# Swapping side chains on a minibinder for NADH-quinone oxidoreductase subunit C

Our target was bacterial NADH-quinone oxidoreductase subunit C: MSKLLPKNQADQDRVHDLVTDMFKGYRIDRDATTETVLWLNSIAELPQVIKTLRIETGLQMDRLSDLTAYDNIDGADGPKRFVMVYQLYSMRFHSRIRVKVQVGETEKVPTITSFWRAANWLEREVYDLFGIVFEDHPDLRRIMMDERFQGHPLRKEYEMKDRQPFPDSLPVRIAARAPDLLNKE

Our starting binder was this: MDELLEDFLKNFPKYKKKSSYEAYEEVYEEYREERRKYFEEGNEEKLRELRKELSIMFYFIMQYFN

Folding the sequences together gives this model.
């Protein structure tokens, strides 16, 4: 199957009940779309939890549907700087789970590229934009911004005081089309 | 390319934020929603296209806030 099927509500209820039973002592939420959110207690347990979710016969979360992060500097979701977000899908049950875990500013994340090759460039994207380092990633380097770009633009305190390198290959500049935007607030 | 800049300018009130972070975050959020659709479909060509567009949009934001 080249596409993932739409969410099935009965399967989502079943997943929530099973995960709640399997992961006692974990924070388990349910979002507005009824998707289960499993919060890990430590980033170090990520590979084992991923494995458990993949092989548990009632779950079989065997597809990675998304891998992202967000900056938690305001502390809304706990004391650590970042939150990693993994969205998993079961091809058998057409069900979904979201796995979240807090990550300290200098804390490394175990790569999940051994489980899904597709995680390779998603982890590079997170590294590029947030500066989160993935331990044992086979080729961790920028993929979005030019290699000379300074800083990580999705960090909330990111500051643009100094001129950044601009790739010569960018075909259109705002100054040529809308110079008045450069004199704004 | 010109189309992407025109789209950025057309939607500029959405990206005009107090900080570059807020503008980057808005563009990235839109990108993630669209990426998820094509990632689930396995459309590698569209995924590569979206990554290029994200990079270019980030450089538009950089030009504005620089």
């Amino acid at each position: 199957m080249s596409k993932l099927l739409p969410k099935n509500q009965a399967d989502q209820d079943r997943v929530h009940d099973l995960v709640t039973d399997m992961f006692k002592g974990y924070r388990i939420d349910r979002d507005a779309t009824t998707e289960t959110v499993l919060w890990l207690n430590s980033i170090a347990e990520l590979p084992q939890v991923i494995k458990t979710l993949r092989i548990e016969t009632g779950l079989q979360m065997d597809r990675l549907s998304d891998l992202t992060a967000y900056d938690n500097i305001d502390g809304a979701d706990g004391p650590k700087r970042f939150v990693m977000v993994y969205q998993l899908y079961s091809m058998r049950f057409h069900s979904r789970i979201r796995v979240k875990v807090q990550v300290g500013e200098t804390e490394k994340v175990p790569t999940i590229t051994s489980f899904w090759r597709a995680a390779n460039w998603l982890e590079r994207e997170v590294y590029d934009l947030f500066g989160i380092v993935f331990e044992d990633h086979p080729d961790l380097r920028r993929i979005m911004m030019d290699e000379r770009f300074q800083g990580h633009p999705l960090r909330k305190e990111y500051e643009m005081k100094d001129r950044q390198p601009f790739p010569d290959s960018l075909p259109v500049r705002i100054a040529a089309r809308a110079p008045d935007l450069l004199n704004k607030e | 390319m010109d189309e992407l800049l025109e789209d950025f300018l057309k939607n500029f009130p959405k990206y005009k934020k107090k900080s570059s972070y807020e503008a980057y975050e808005e563009v990235y959020e839109e990108y993630r929603e669209e990426r998820r659709k094509y990632f689930e479909e396995g459309n590698e060509e569209k995924l590569r296209e979206l990554r290029k567009e994200l990079s270019i949009m980030f450089y538009f934001i950089m030009q504005y806030f620089n």

Every structure and binding outcome here was computed, and none was measured.

## E to K at position 25, S to M at position 55

Let's take the first candidate. Before these swaps, binder E25 grazed target L154, and binder S55 hydrogen-bonded to the backbone of target M144.

Per the model, the pair probably enhanced recognition of the target, and it became the running best. K25 stayed peripheral, while M55 nestled against target M144 and L170. That hydrophobic packing plausibly outweighed the lost hydrogen bond, though neither swap was tested alone.

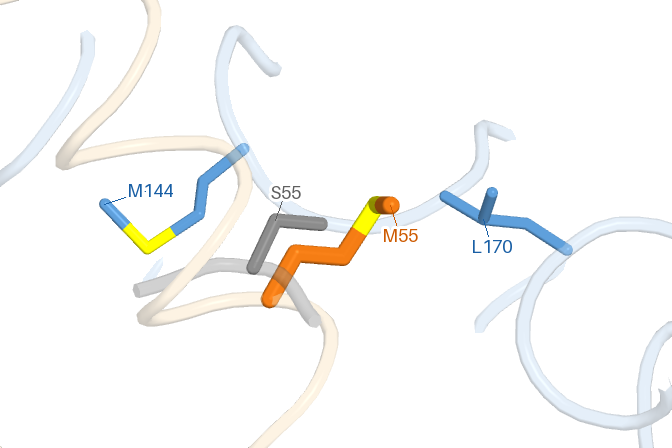
S to M at position 55 beside target M144 and L170, with the old side chain gray, the new orange and the target blue. In every panel, a dashed line is a polar contact in that particular model; the text goes by what most predictions agree on, which may be fewer bonds.

## Y to L at position 24, E to F at position 40

Binder Y24 rested on target P153 and Y158, while binder E40 hardly reached target R63.

This candidate was predicted to perform better than the running best, so both swaps were carried forward too. L24 kept only P153. F40 lay against target R63, Y89 and M91, adding a backbone hydrogen bond to R63. Its ring may have covered an underused patch.

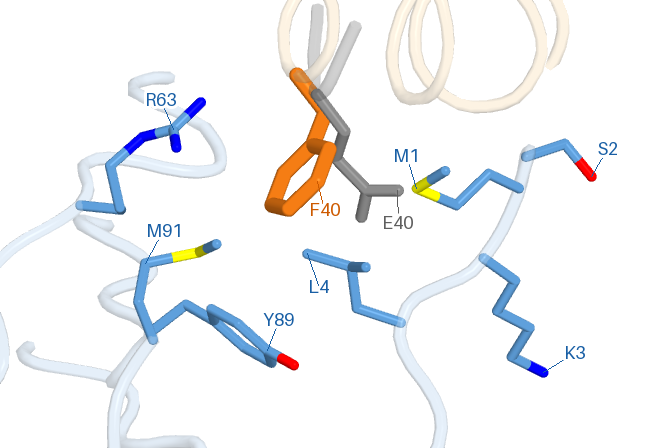
E to F at position 40, near target R63, Y89 and M91.

## R to K at position 32, M to F at position 55

Binder R32 formed a salt bridge with target D66 and touched T68. Binder M55 now sat against target M144 and P167.

The model suggested that these swaps left affinity far lower. K32 hydrogen-bonded to T68 but lost the bridge, and binder Y28 lost its own T68 bond. F55 added target M145, yet binder F58 lost target L129 and M144. Both replacements may have unsettled their neighbours.

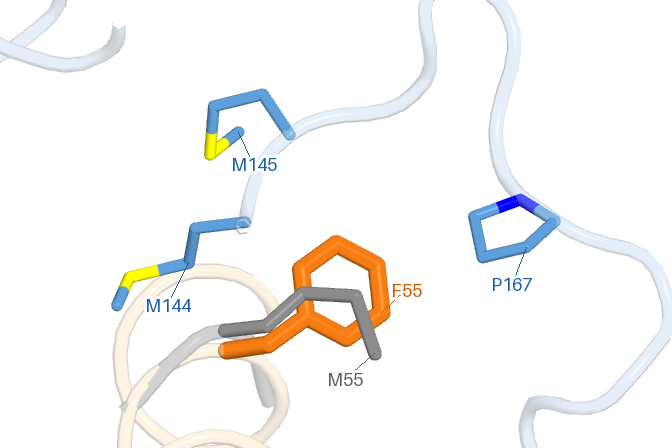
M to F at position 55, near target M144, M145 and P167.

## I to W at position 56, Y to D at position 64

In the binder's third helix, I56 touched target L170, and Y64 leaned on target K184, with a backbone hydrogen bond.

Per the model, these swaps probably impaired recognition. W56 met target P171 instead, and D64 only brushed target L181. Giving up both established contacts was the likely cost.

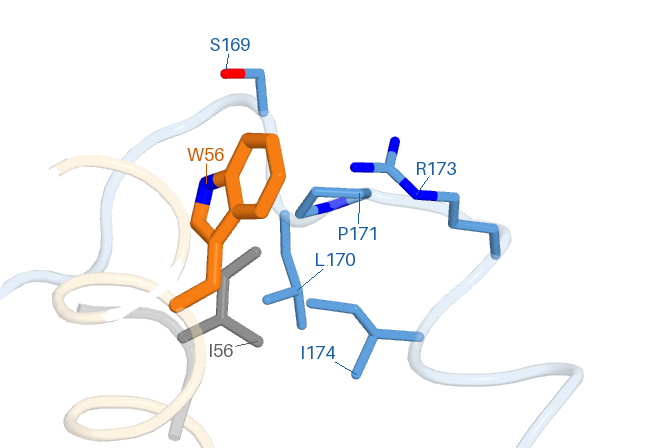
I to W at position 56, near target L170 and P171.

## L to K at position 5, L to P at position 24

Binder L5 had no lasting target contact, while binder L24 touched target P153.

This candidate was predicted to perform far worse than the running best. K5 remained unengaged, and P24 only skimmed target P153 and L154. Remember that proline cannot donate a backbone hydrogen bond, so it may have distorted the binder's second helix.

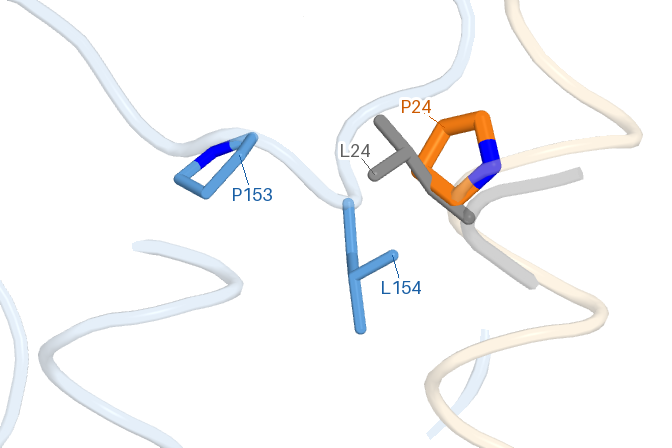
L to P at position 24, near target P153 and L154.

## Y to D at position 21, L to W at position 47

Binder Y21 lay along the target loop at L154, R155 and K156, and binder L47 touched target W121.

The model put affinity far lower than before. The binder adopted a different pose, with D21 salt-bridged to target R117 and W47 against target L129. Losing the ring, adding bulk, or both may have disfavored the earlier fit.

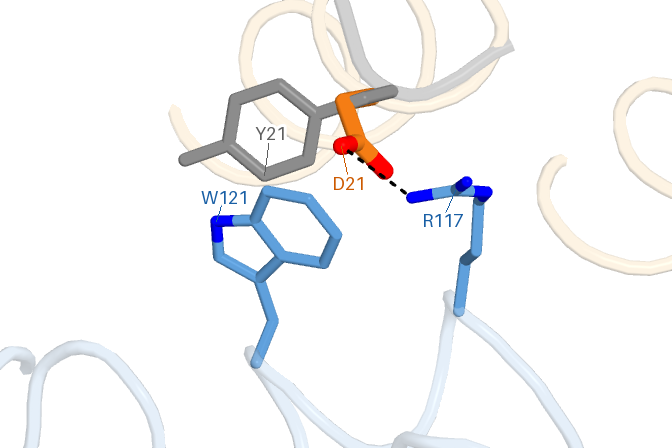
Y to D at position 21, near target R117 and W121, with the old binder overlaid on the new pose.

## Y to F at position 59, M to I at position 62

Binder Y59 sat among target M145, F149, F166 and P167, while binder M62 touched target F149 and M160.

Per the model, recognition probably suffered. F59 traded target F149 for L170, and I62 kept its partners. The missing hydroxyl or isoleucine's branching might have mattered, but the contacts offered no clear explanation.

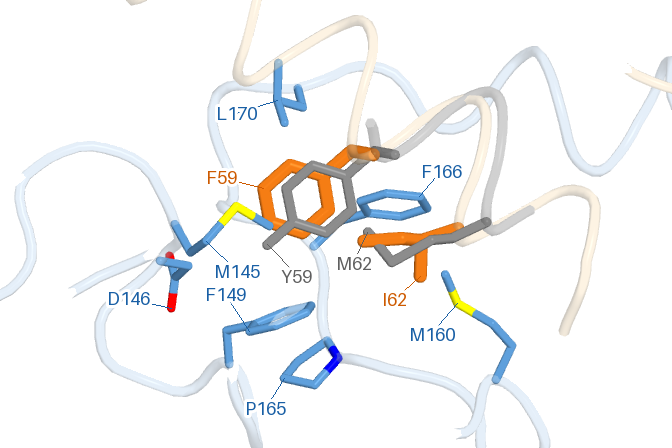
Y to F at position 59 and M to I at position 62, near target M145, F149, M160 and F166.

## L to K at position 9, Y to A at position 31

Binder L9 rested against target R177 and L181, and binder Y31 hydrogen-bonded to target E125.

In the predictions, this candidate performed worse than the running best. Neither new residue held a target contact, and binder R35 lost its bridge to target D66. Alanine could not replace the hydrogen bond, and lysine probably suited the positive R177 poorly.

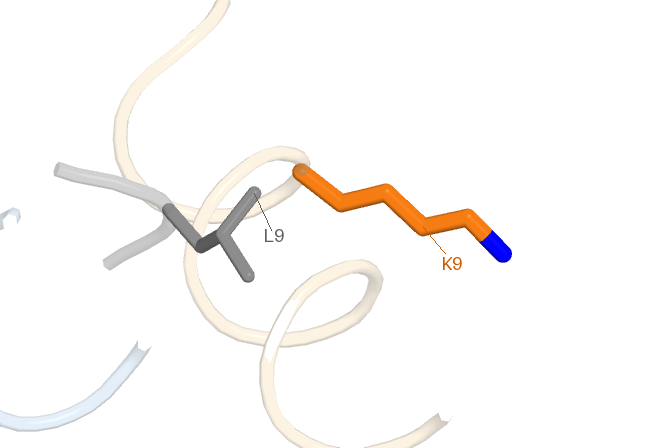
L to K at position 9, with the old binder overlaid on the new pose and no target residue close enough to draw.

## Y to D at position 21, K to V at position 25

Recall that binder Y21 lined target residues L154 to K156, while binder K25 just grazed L154.

The model suggested much lower affinity. It could not place this binder reliably, so we had no new contacts to interpret. Both candidates carrying D21 fared very badly, casting suspicion on aspartate without isolating it.

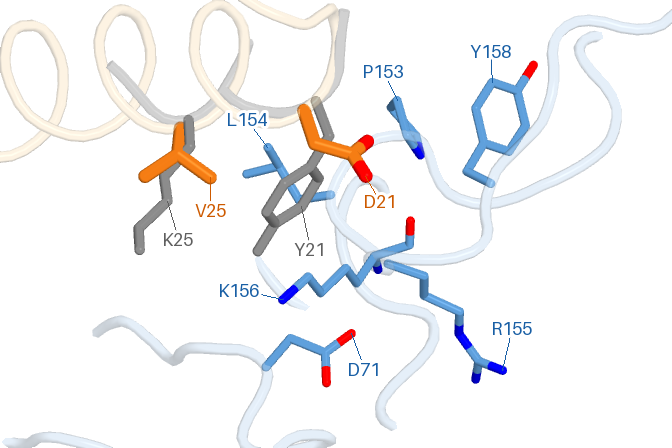
Y to D at position 21 and K to V at position 25, overlaid on the earlier pose near target L154, R155 and K156.

## R to F at position 51, F to Y at position 60

Binder R51 touched target I143, and binder F60 sat against target I174, L181 and L182.

Per the model, this pair probably weakened recognition. F51 kept I143 and added target M144, but Y60 had no stable partner. Its hydroxyl may have been unwelcome on that nonpolar patch.

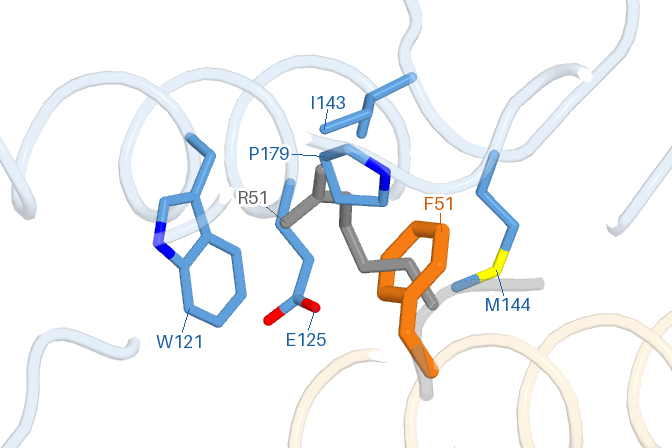
R to F at position 51, near target I143 and M144.

## Y to L at position 28, F to L at position 60

Binder Y28 hydrogen-bonded to target T68 and contacted target L129, F130 and L154. Binder F60 covered the patch we just met.

This candidate's predicted performance fell far below the running best. L28 retained only target L154, and L60 only target I174. At position 28, leucine offered neither the hydroxyl nor the ring's reach, which probably contributed.

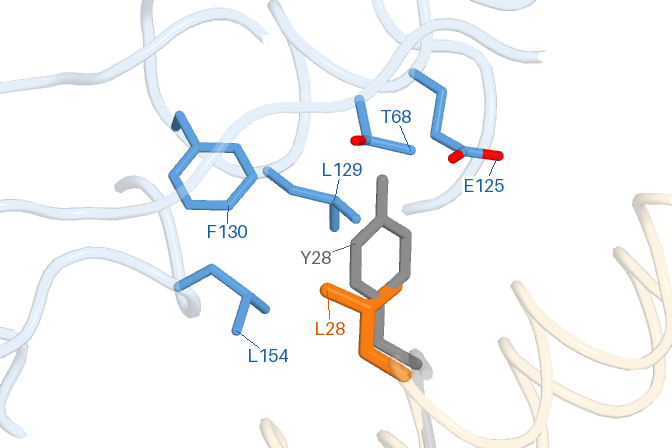
Y to L at position 28, near target T68, L129, F130 and L154.

## F to I at position 60, Q to W at position 63

Again we started with binder F60 on target I174, L181 and L182. Binder Q63 touched target F166.

The model left affinity about where it was, and the running best stayed. I60 kept only I174, and W63 found no lasting partner. The lost contacts seemed dispensable here, which pointed toward position 28 in the previous candidate's decline.

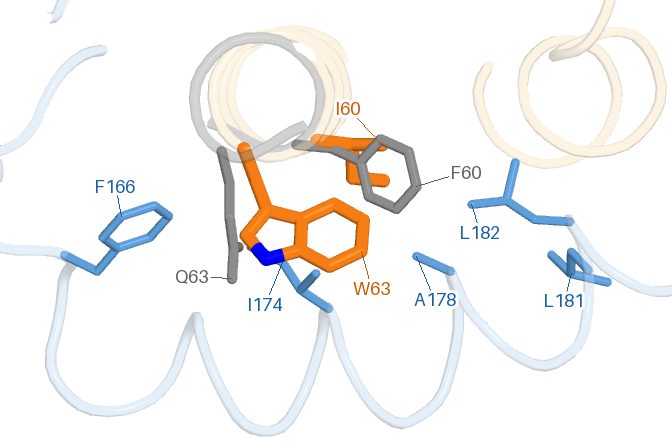
F to I at position 60 and Q to W at position 63, near target F166, I174 and L181.

## L to P at position 5, R to P at position 35

Binder L5 was unengaged, whereas binder R35 formed salt bridges with target D66 and E125.

Per the model, these swaps probably impaired recognition severely. Neither proline engaged the target, and binder Y31 lost its E125 bond. We could not separate lost charge pairing from possible damage to the helices.

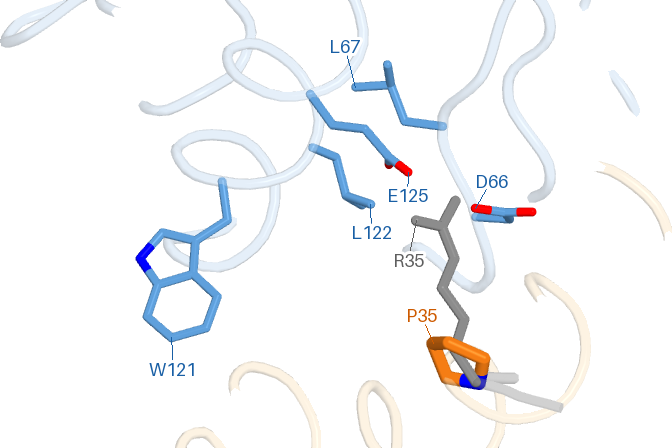
R to P at position 35, near target D66 and E125.

## K to A at position 37, F to L at position 58

Binder K37 had no regular partner, while binder F58 contacted target L129, M144, P153 and L154.

The candidate was predicted to perform on par with the running best, and was not kept. A37 touched target K3, while L58 only brushed target L129, M144 and M145. The contacts did not explain why losing that packing cost so little.

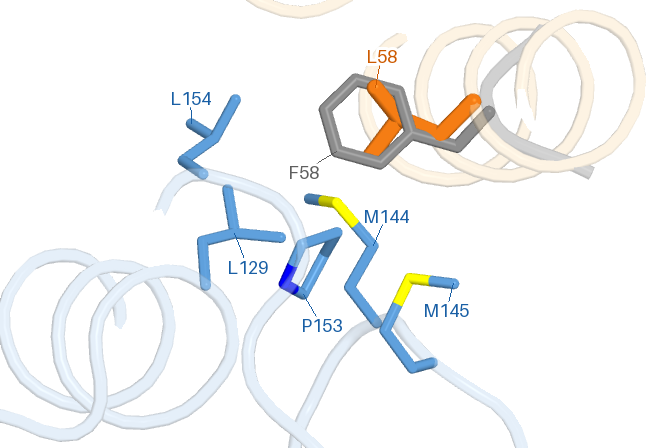
F to L at position 58, near target L129, M144 and P153.

## Y to R at position 21, L to A at position 47

Back to binder Y21, on the target's L154 to K156 loop, and binder L47, on target W121.

The model suggested lower affinity than before. A47 still touched W121. R21 contacted K156 and hydrogen-bonded to its backbone, but lost L154 and R155. That bond apparently could not replace broad packing.

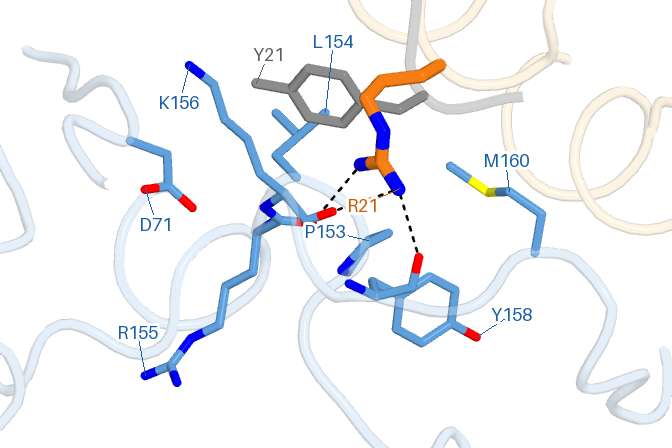
Y to R at position 21, near target L154, R155 and K156.

## Y to W at position 21, Q to L at position 63

Here binder Y21 began on the same loop, and binder Q63 on target F166.

Per the model, recognition probably declined. L63 kept F166. W21 touched target L154 and K156 and bonded to the L154 backbone, but lost R155. Perhaps the larger ring matched the loop less well.

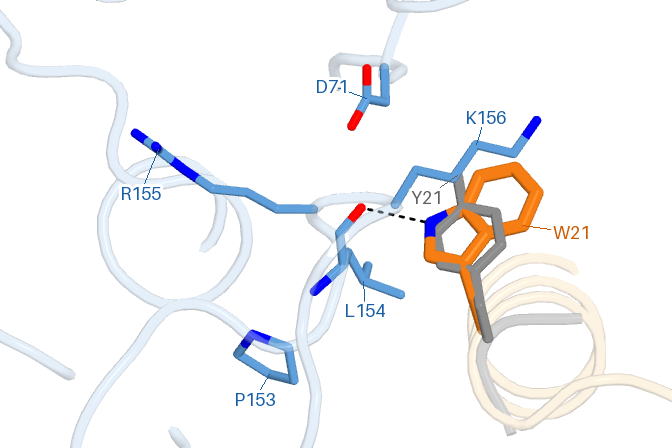
Y to W at position 21, near target L154, R155 and K156.

## L to Y at position 5, F to M at position 12

In the binder's first helix, L5 lacked a consistent partner and F12 touched target L181.

This candidate was predicted to do worse than the running best. Yet Y5 reached target R177 and M12 kept L181, so the contacts left the decline unexplained.

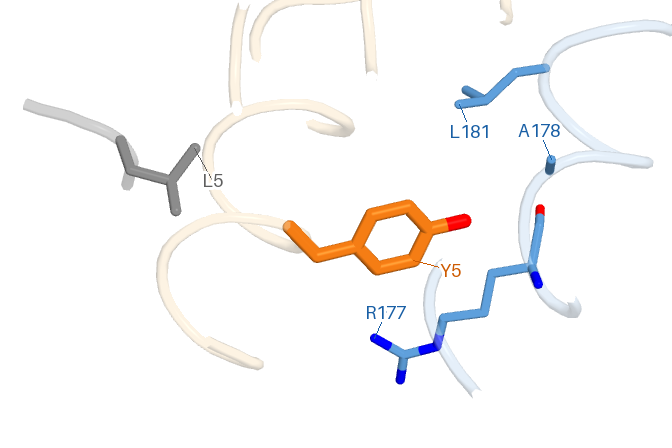
L to Y at position 5, near target R177, A178 and L181, with the old binder overlaid on the new pose.

## E to D at position 33, I to K at position 56

Binder E33 made no persistent contact, and binder I56 rested on target L170.

The model suggested that affinity ended up lower. D33 stayed unengaged, K56 shifted to target P171, and binder R32 lost its bridge to target D66. Both replacements tried at position 56 lost L170, hinting that isoleucine fitted best, though aspartate's weaker helix preference could also have contributed.

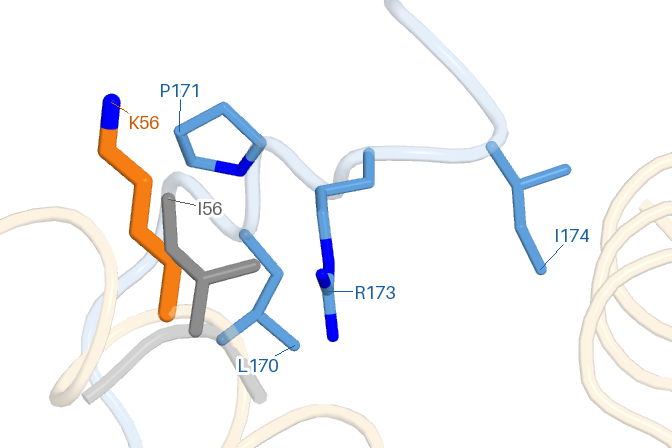
I to K at position 56, near target L170 and P171.

## What this target wants from a binder

The overall best was the second candidate, predicted to be far better than the start, with a confidently modelled interface. It carried E to K at position 25, S to M at position 55, Y to L at position 24 and E to F at position 40.

Here is its sequence: MDELLEDFLKNFPKYKKKSSYEALKEVYEEYREERRKYFFEGNEEKLRELRKELMIMFYFIMQYFN

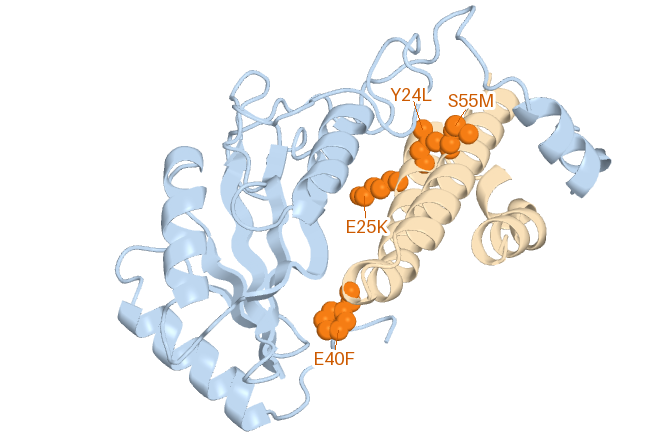
The final complex, with the target pale blue, the binder pale orange and the changed side chains as orange spheres.

So what should you take away? Swaps came in pairs, so each preference is an inference. Along the binder's second helix, the predictions favored tyrosine at 21 against the target's L154 to K156 loop, tyrosines at 28 and 31 bonding to target T68 and E125, and arginines at 32 and 35 facing the acidic patch of target D66 and E125.

Around that polar centre, they favored hydrophobic packing: binder F40 on target Y89 and M91, binder M55 on target M144 and P167, binder I56 on target L170, and binder Y59 among target M145, F149 and F166. Smaller nonpolar residues could be tolerated at binder positions 24, 58 and 60.

The predictions disfavored candidates with prolines in the helices, charges at binder positions 9, 21, 56 or 64, or bulky rings at 55 and 56.